The binder, an antibody Fv, covered a surface of short strands and loops on a peptidase family U32 C-terminal domain-containing protein from Blautia. Acidic loops there bordered a pair of arginines and several nonpolar side chains. Every structure and outcome below reflects a prediction model's reading of the interface, with nothing measured at the bench.

Target sequence: MKEYTYLGFVEELTPEGMAQITQRNKFSVGEKIEVMKPDGRNLEVTVRRILNEEGEEVESAPHPQQRLYVDVGVTFQPYDILRRQEETT

Starting design: VH: EVQLVESGGGLVQPGGSLRLSCAASGFKVSDVVMHWVRQAPGKGLEWVASINADDDTTSYADSVKGRFTISADTSKNTAYLQMNSLRAEDTAVYYCARLASGEEAYWGQGTLVTVSS VL: DIQMTQSPSSLSASVGDRVTITCRASQSVKSFLAWYQQKPGKAPKLLIYSASRLQSGVPSRFSGSRSGTDFTLTISSLQPEDFATYYCQQGHTGPLTFGQGTKVEIK

Backbone model:
């Protein structure tokens, strides 16, 4: 059984397809995460960019409840879920 | 290498129809939001339509709503703009573009649409 | 719709001049502002993204800045190849909107 840490969900998209989320757990640029689509598809992606609420690049999202923009190299749908797979022991 | 190649422009009478194509290479059209942007002769840039082919979400400028339809064929990696009920003010060079979050902005060479009697 | 008001509409300048072009958004677009250069018969070329980030391969004489809803493109020392039309574009709120353009001409 795989275990996941919930990172947030896509609340809005910019007109150019970048996702706005409210962060729920810490994540950083370069991290591998999973995007869970409303249609049941799961995509493994690498976090390429994180932008703060003003649209400025940051290396990590260390504080929960922060509004962020996330780029993973592909666009999103509203309500895509972002999560990190935890290591299994 | 990313490339966008528009085709399908030409001369058409008012009230006529035309379909523009944007063949993409170097990326999947389903991975990005694709846009059509037009430029009338001697004028500025005007956004026309966008498609997110992942969920088929579309949006249109008010000036073209009900007349233009944007679509994508992921098997051909191609976006389309179906233009119906064309008017003289639709005369422009039509660009397809991938405007993904700044640093990866790509434009085609443009295709000219002339609407004239 | 967010209106992008660009000024001046045109300017004349000499090689070596400092050139400043401004763009004002009718409401906040945060830092989701791009600057494009366009030469006759060509597609627009991205210069600046995220208000102030220089695109790869663009000379460092180009810079962008933001103060609230006011954005500035600066060319520190104009070169012969910089005579072109420049557009700002916001990407924060649909629909995408462009400034009307600024033509930079040789004096």

Binder residues are marked HC (heavy chain) or LC (light chain), and unmarked residues belong to the target. Numbering runs sequentially along each chain rather than following an antibody scheme.

At the start, the heavy chain reached Glu16, Arg48, Arg49 and the Val74–Gln77 loop. The light chain covered Pro15, Leu51, Tyr69 and the acidic Glu53–Glu57 loop.

## Variant 1

With HC N52Q + LC G94L, the complex was predicted to be less stable than the starting design. HC Gln52 kept the asparagine's hydrogen bond to the Phe76 backbone and added packing on Thr75, while LC Leu94 rested on Pro15, which glycine had only grazed. LC Lys30 gained a hydrogen bond to Tyr69 as LC His92 lost its own. HC Asp54 also lost its salt bridge to Lys37, and HC Leu99 its packing on Glu16. These losses may have outweighed the gains.

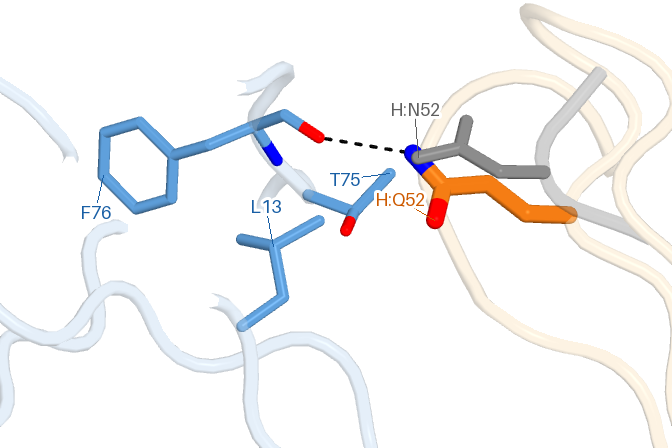
HC N52Q near Leu13, Thr75 and Phe76, with the old side chain gray, the new one orange and target residues blue. The close-ups each come from a single predicted structure, whose polar contacts are dashed; the text counts only contacts that most of the models share.

## Variant 2

Following HC D55S + LC S50N, the complex showed improved predicted binding. In CDR-H2, HC Ser55 packed on Gln77 as aspartate had, while HC Asn52 gained a hydrogen bond to Thr75 and the HC Asp54 backbone gained one to Gln77. In CDR-L2, LC Ser50 had merely brushed Arg49, but the longer asparagine bonded to the Gly55 backbone. Either mutation could have helped, and this became the current lead.

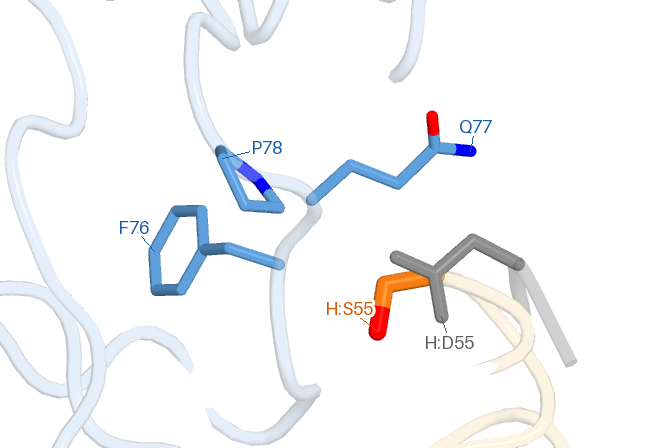
HC D55S beside Phe76, Gln77 and Pro78.

## Variant 3

Relative to the current lead, LC G91K + H92I + L96F made the modelled interaction much weaker. LC Lys91 packed on Glu16 without forming a salt bridge, LC Ile92 lost histidine's faint contact with Tyr69, and LC Phe96 replaced leucine against Pro15. Hydrogen bonds from LC Asn50 to Gly55 and LC Gln89 to Glu16 disappeared, although LC Lys30 bonded to Tyr69. The added bulk in CDR-L3 may have disturbed the fit.

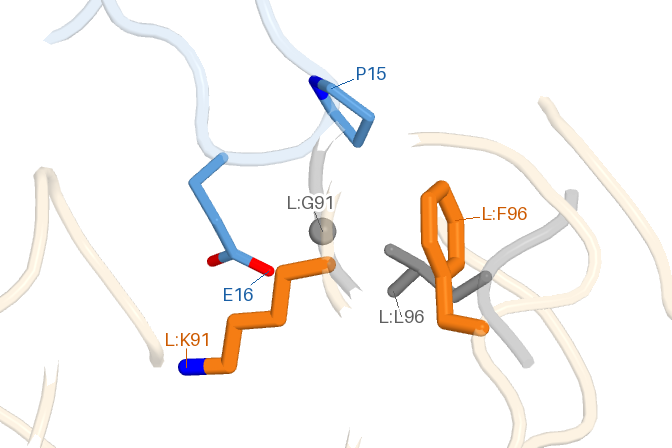
LC G91K + L96F beside Pro15 and Glu16.

## Variant 4

With LC H92F + T93V, the complex was expected to be about as stable as before. LC Phe92 packed on Tyr69, which histidine had scarcely reached, and LC Val93 stayed as marginal to Pro15 as threonine. The new aromatic contact brought no evident benefit, and neither mutation was kept.

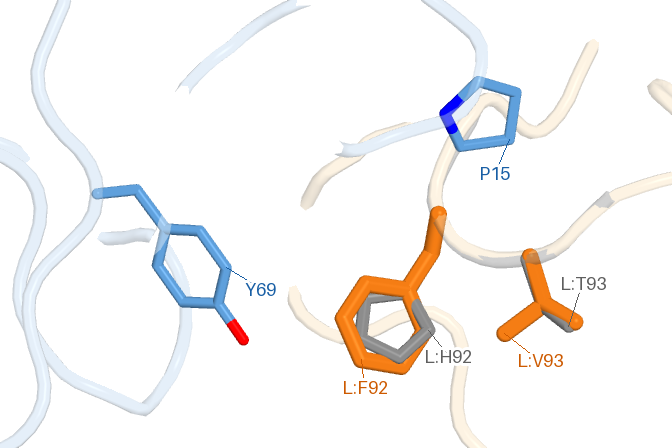
LC H92F + T93V near Pro15 and Tyr69.

## Variant 5

Following LC F32N + Y49L + T93N, predicted binding was severely impaired. The binder could not be placed reliably, so new contacts were unknown. LC Phe32 had lain across Leu51, Gly55 and Tyr69, whereas LC Tyr49 and LC Thr93 had been peripheral. Replacing that broad ring with a small amide was the likeliest cause, though it was not tested alone.

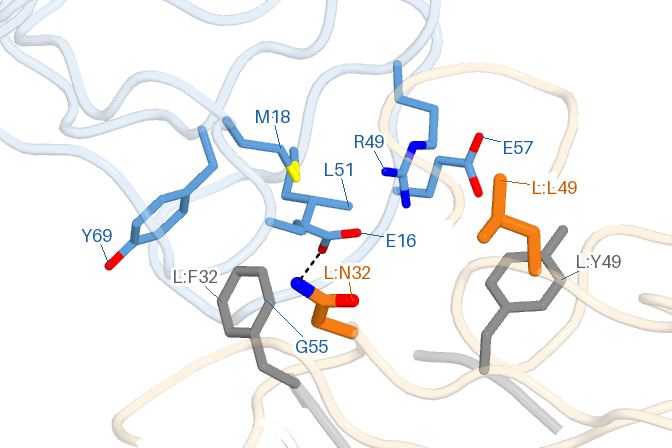
LC F32N + Y49L with target residues including Arg49, Leu51, Gly55 and Tyr69.

## Variant 6

Compared with the current lead, HC N52Q + LC G91Y + LC G94L made the predicted interaction stronger. HC Gln52 traded a hydrogen bond to Thr75 for packing and still held the Phe76 backbone. LC Leu94 packed on Pro15, while LC Tyr91, like glycine, only skimmed Pro15 and Glu16. LC Lys30 bonded to Tyr69, and HC Asp54 no longer sat near the like-charged Asp80, though LC Gln89 lost its bond to Glu16.

All three mutations entered the current lead. Two had fared worse in variant 1, so the difference could have come from LC Tyr91, the mutations inherited from variant 2, or their combination.

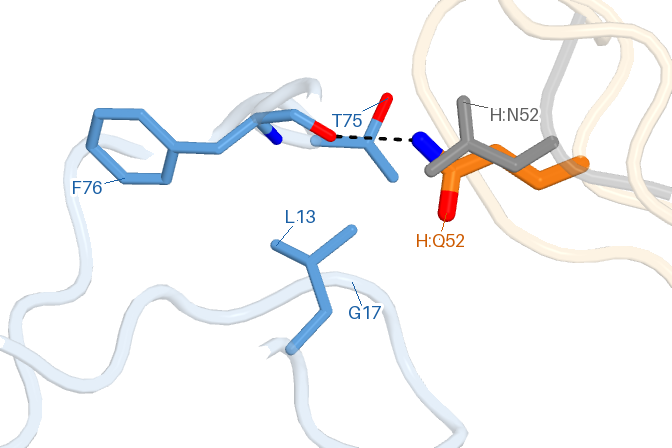
HC N52Q near Gly17, Thr75 and Phe76.

## Variant 7

Once the binder acquired LC K30V + L94V, the modelled complex was less stable. LC Val30 still packed on Glu54 but could not supply lysine's hydrogen bonds to Tyr69 and the Glu53 backbone. Next door, LC Ser31 exchanged its bonds to Glu54 for one to the Gly55 backbone, and LC Phe32 slipped off Gly55. Since LC Val94 kept leucine's Pro15 contact, the disruption in CDR-L1 seemed the likelier cause.

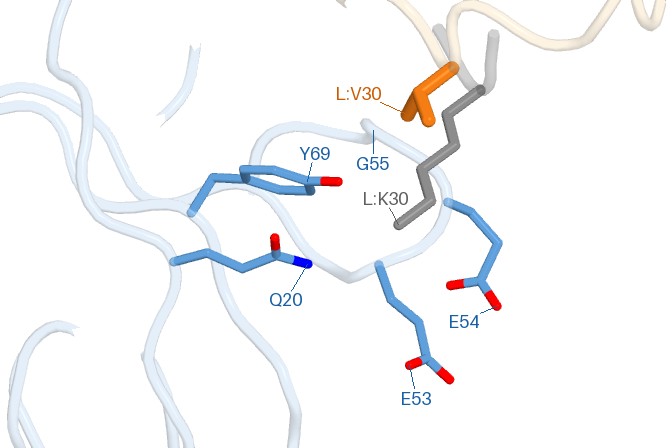
LC K30V near Glu53, Glu54, Gly55 and Tyr69.

## Variant 8

After LC N50K + Y91F + L96G, the complex showed greatly impaired predicted binding. No dependable arrangement emerged from which to read contacts. The mutations removed the amide that bonded to Gly55, the hydroxyl of the lightly engaged LC Tyr91, and the leucine resting on Pro15. Their separate costs could not be resolved.

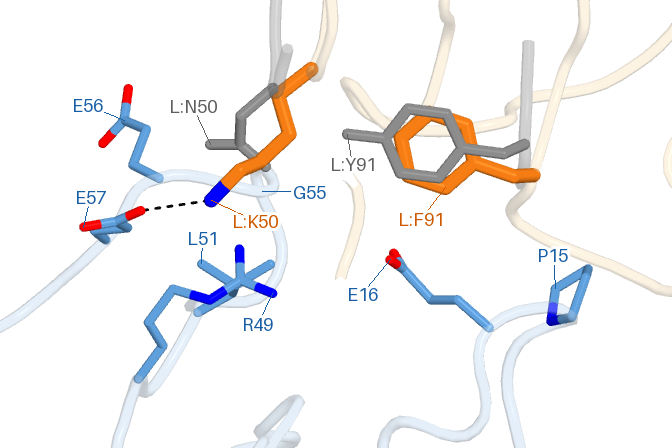
LC N50K + Y91F with target residues including Pro15, Glu16, Gly55 and Glu57.

## Variant 9

Against the current lead, LC H92W + L94R weakened the computed interaction. LC Trp92 packed on Tyr69, which histidine had only brushed, and LC Lys30 lost its hydrogen bond to that tyrosine, perhaps crowded by the indole. LC Arg94 kept leucine's contact with Pro15 but brought a charge to a nonpolar ring without gaining a salt bridge.

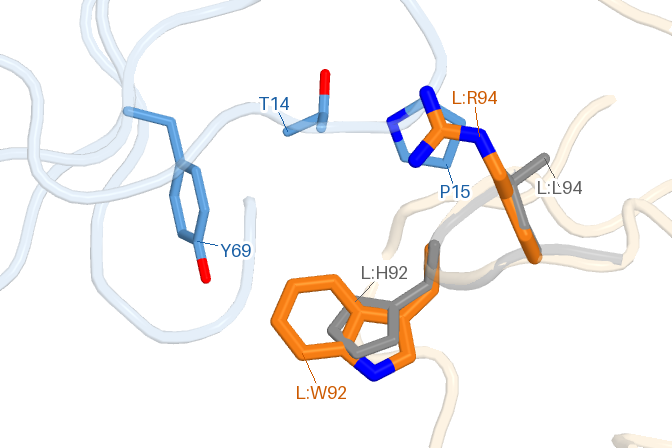
LC H92W + L94R near Thr14, Pro15 and Tyr69.

## Variant 10

With HC D56G + LC S31N + LC R53N, predicted stability stayed about the same. HC position 56 had no persistent contact either way. LC Asn31 kept the backbone pairing with Glu54 and the packing on Gly55, but lacked serine's additional bond to Glu54. LC Asn53 replaced arginine's salt bridge to Glu57 with a hydrogen bond, while HC Glu103 formed a salt bridge with Arg48. Gains and losses may have balanced, and the current lead stood.

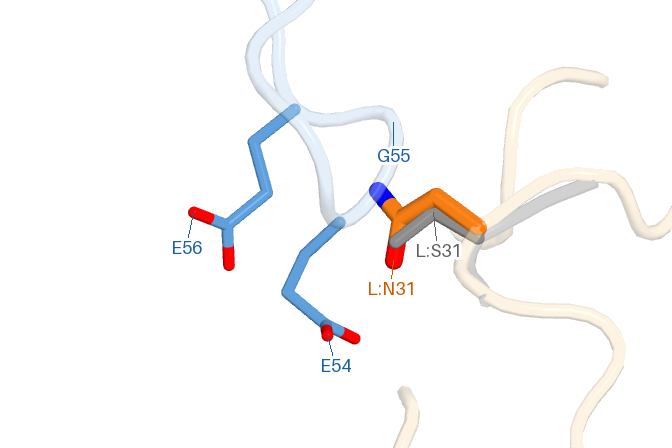
LC S31N beside Glu54, Gly55 and Glu56.

## Variant 11

Following HC L99Y + LC F32L + LC N50V, modelled binding fell sharply. HC Tyr99 packed on Glu16, which leucine had by then only grazed. LC Leu32 kept Tyr69 but lost Leu51 and Gly55. LC Val50 gave up the Gly55 hydrogen bond to pack on Arg49, Leu51 and Glu57, and LC Lys30 lost its bond to Tyr69. The new packing apparently could not make up for the lost ring and polar contacts.

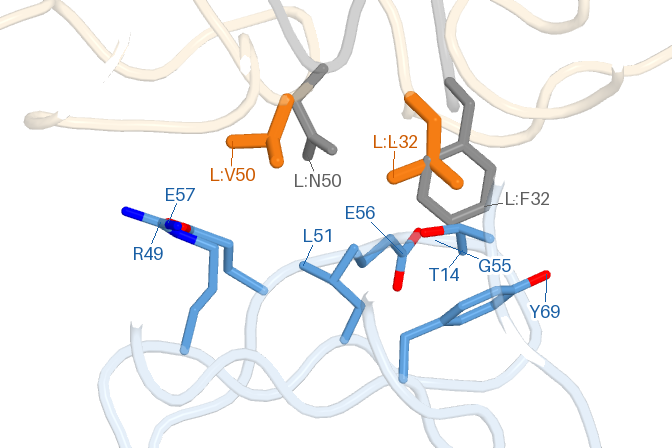
LC F32L + N50V near Arg49, Leu51, Gly55, Glu57 and Tyr69.

## Variant 12

Relative to the current lead, HC V33I + LC S31A made the predicted interaction weaker. HC Ile33 extended valine's packing from Glu16 to Gly17, while HC Gln52 lost its packing on Thr75. LC Ala31 kept the backbone pairing with Glu54 but lost the hydroxyl's bond. Variant 10 had shed that bond without net cost, so crowding by isoleucine was also a plausible cause.

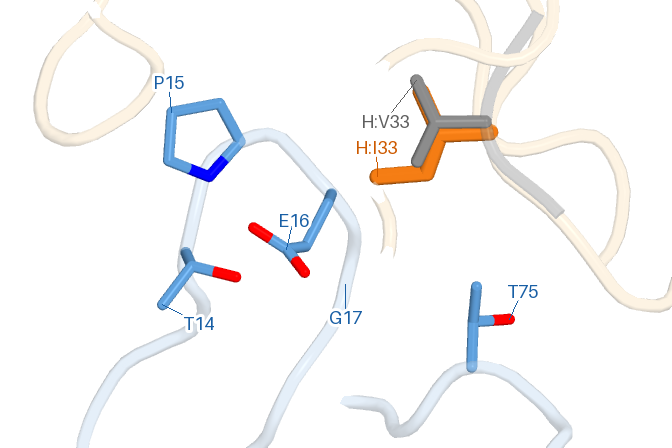
HC V33I near Glu16, Gly17 and Thr75.

## Variant 13

With HC D31N + S101L, the complex was predicted to be roughly as stable as before. HC Asn31 retained aspartate's contacts with Val74 and Thr75 and added a bond to Thr75 through its backbone. In CDR-H3, HC Leu101 packed on Met18 and Val74 instead of Glu16, and its backbone bond moved from Arg49 to Arg48. This looked like an even exchange, and neither mutation was kept.

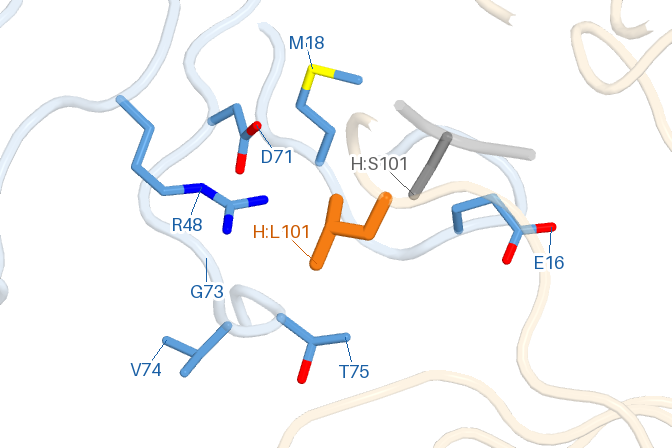
HC S101L near Glu16, Met18, Arg48 and Val74.

## Variant 14

After HC E103P + LC R53N, the complex showed improved predicted binding. HC Glu103 had no lasting contact in the current lead, and proline only brushed Arg48. LC Asn53 again replaced the Glu57 salt bridge with a hydrogen bond. These contacts did not explain the gain. Proline might have stiffened CDR-H3, but it was never tested alone. Both mutations were carried forward.

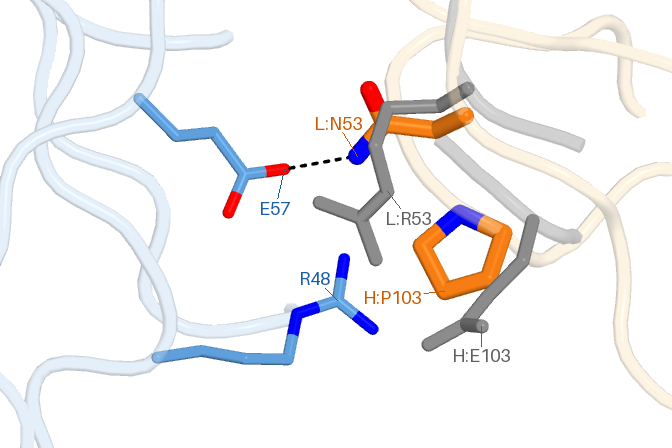
LC R53N + HC E103P with Arg48 and Glu57.

## Variant 15

Compared with the current lead, HC S30Q + D54T weakened the modelled interaction. HC Gln30 remained as marginal to Thr75 as serine. HC Thr54 lost the bond that aspartate's backbone had made to Gln77, although HC Gln52 gained one to Thr75. The β-branched threonine may have altered the CDR-H2 turn.

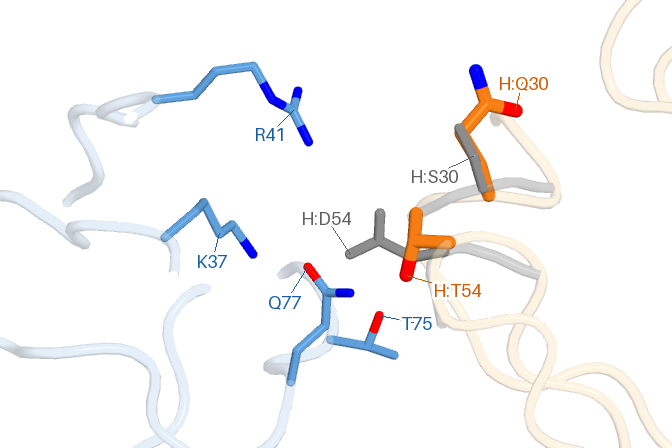
HC D54T + S30Q near Lys37, Arg41, Thr75 and Gln77.

## Variant 16

With HC G102A + LC L96D, the complex was predicted to be far less stable. HC Ala102 added only glancing contacts with Arg48 and Asp71 to glycine's with Arg49. LC Asp96 gave up leucine's packing on Pro15 and placed a negative charge near Glu16, and LC Asn50 lost its Gly55 bond. Repulsion and lost packing were the likeliest causes.

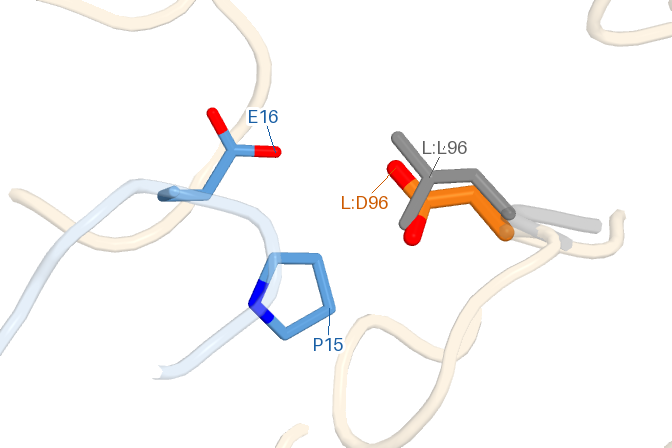
LC L96D beside Pro15 and Glu16.

## The final design

Variant 14 was the best overall, with a confidently modelled interface and much stronger predicted binding than the start. It carried HC N52Q + D55S + E103P and LC S50N + R53N + G91Y + G94L.

Final design: VH: EVQLVESGGGLVQPGGSLRLSCAASGFKVSDVVMHWVRQAPGKGLEWVASIQADSDTTSYADSVKGRFTISADTSKNTAYLQMNSLRAEDTAVYYCARLASGPEAYWGQGTLVTVSS VL: DIQMTQSPSSLSASVGDRVTITCRASQSVKSFLAWYQQKPGKAPKLLIYNASNLQSGVPSRFSGSRSGTDFTLTISSLQPEDFATYYCQQYHTLPLTFGQGTKVEIK

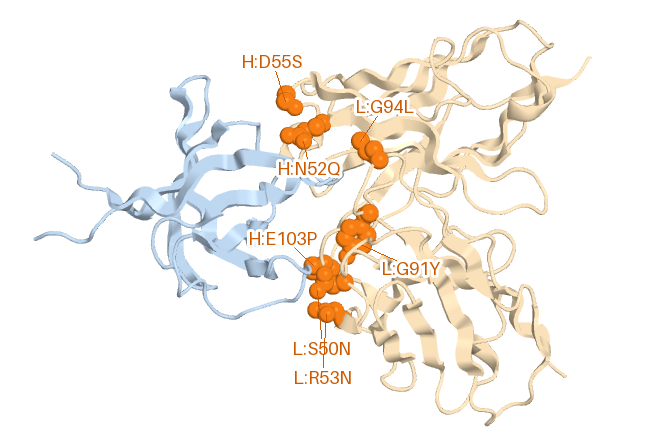
The whole final complex, with the target pale blue, the binder pale orange and side chains that differ from the start as orange spheres.

## What the target wanted

Because mutations always came in groups, individual preferences remained inferences. Along the acidic loop, the predictions favored hydrogen bond donors: LC Lys30 to the Glu53 backbone and Tyr69, LC Asn50 to the Gly55 backbone, and LC Asn53 to Glu57, where a neutral amide sufficed. LC Ser31 paired with the Glu54 backbone, and LC Arg66 formed a salt bridge with Glu54.

They also favored an aromatic LC Phe32 across Leu51, Gly55 and Tyr69, and leucines at LC 94 and 96 against Pro15. On the heavy chain, compact HC Val33 and polar HC His35 met Glu16, and acidic HC Glu104 paired with Arg48. HC Asp31, HC Gln52, HC Asp54 and HC Ser55 held the Val74–Gln77 loop through packing and hydrogen bonds involving backbone atoms.

The predictions argued against shrinking LC Phe32, replacing LC Asn50 with lysine or valine, or substituting LC Leu96, notably with an acid near Glu16. Every variant making such a change fared far worse, and added packing did not make up for lost hydrogen bonds along the acidic loop.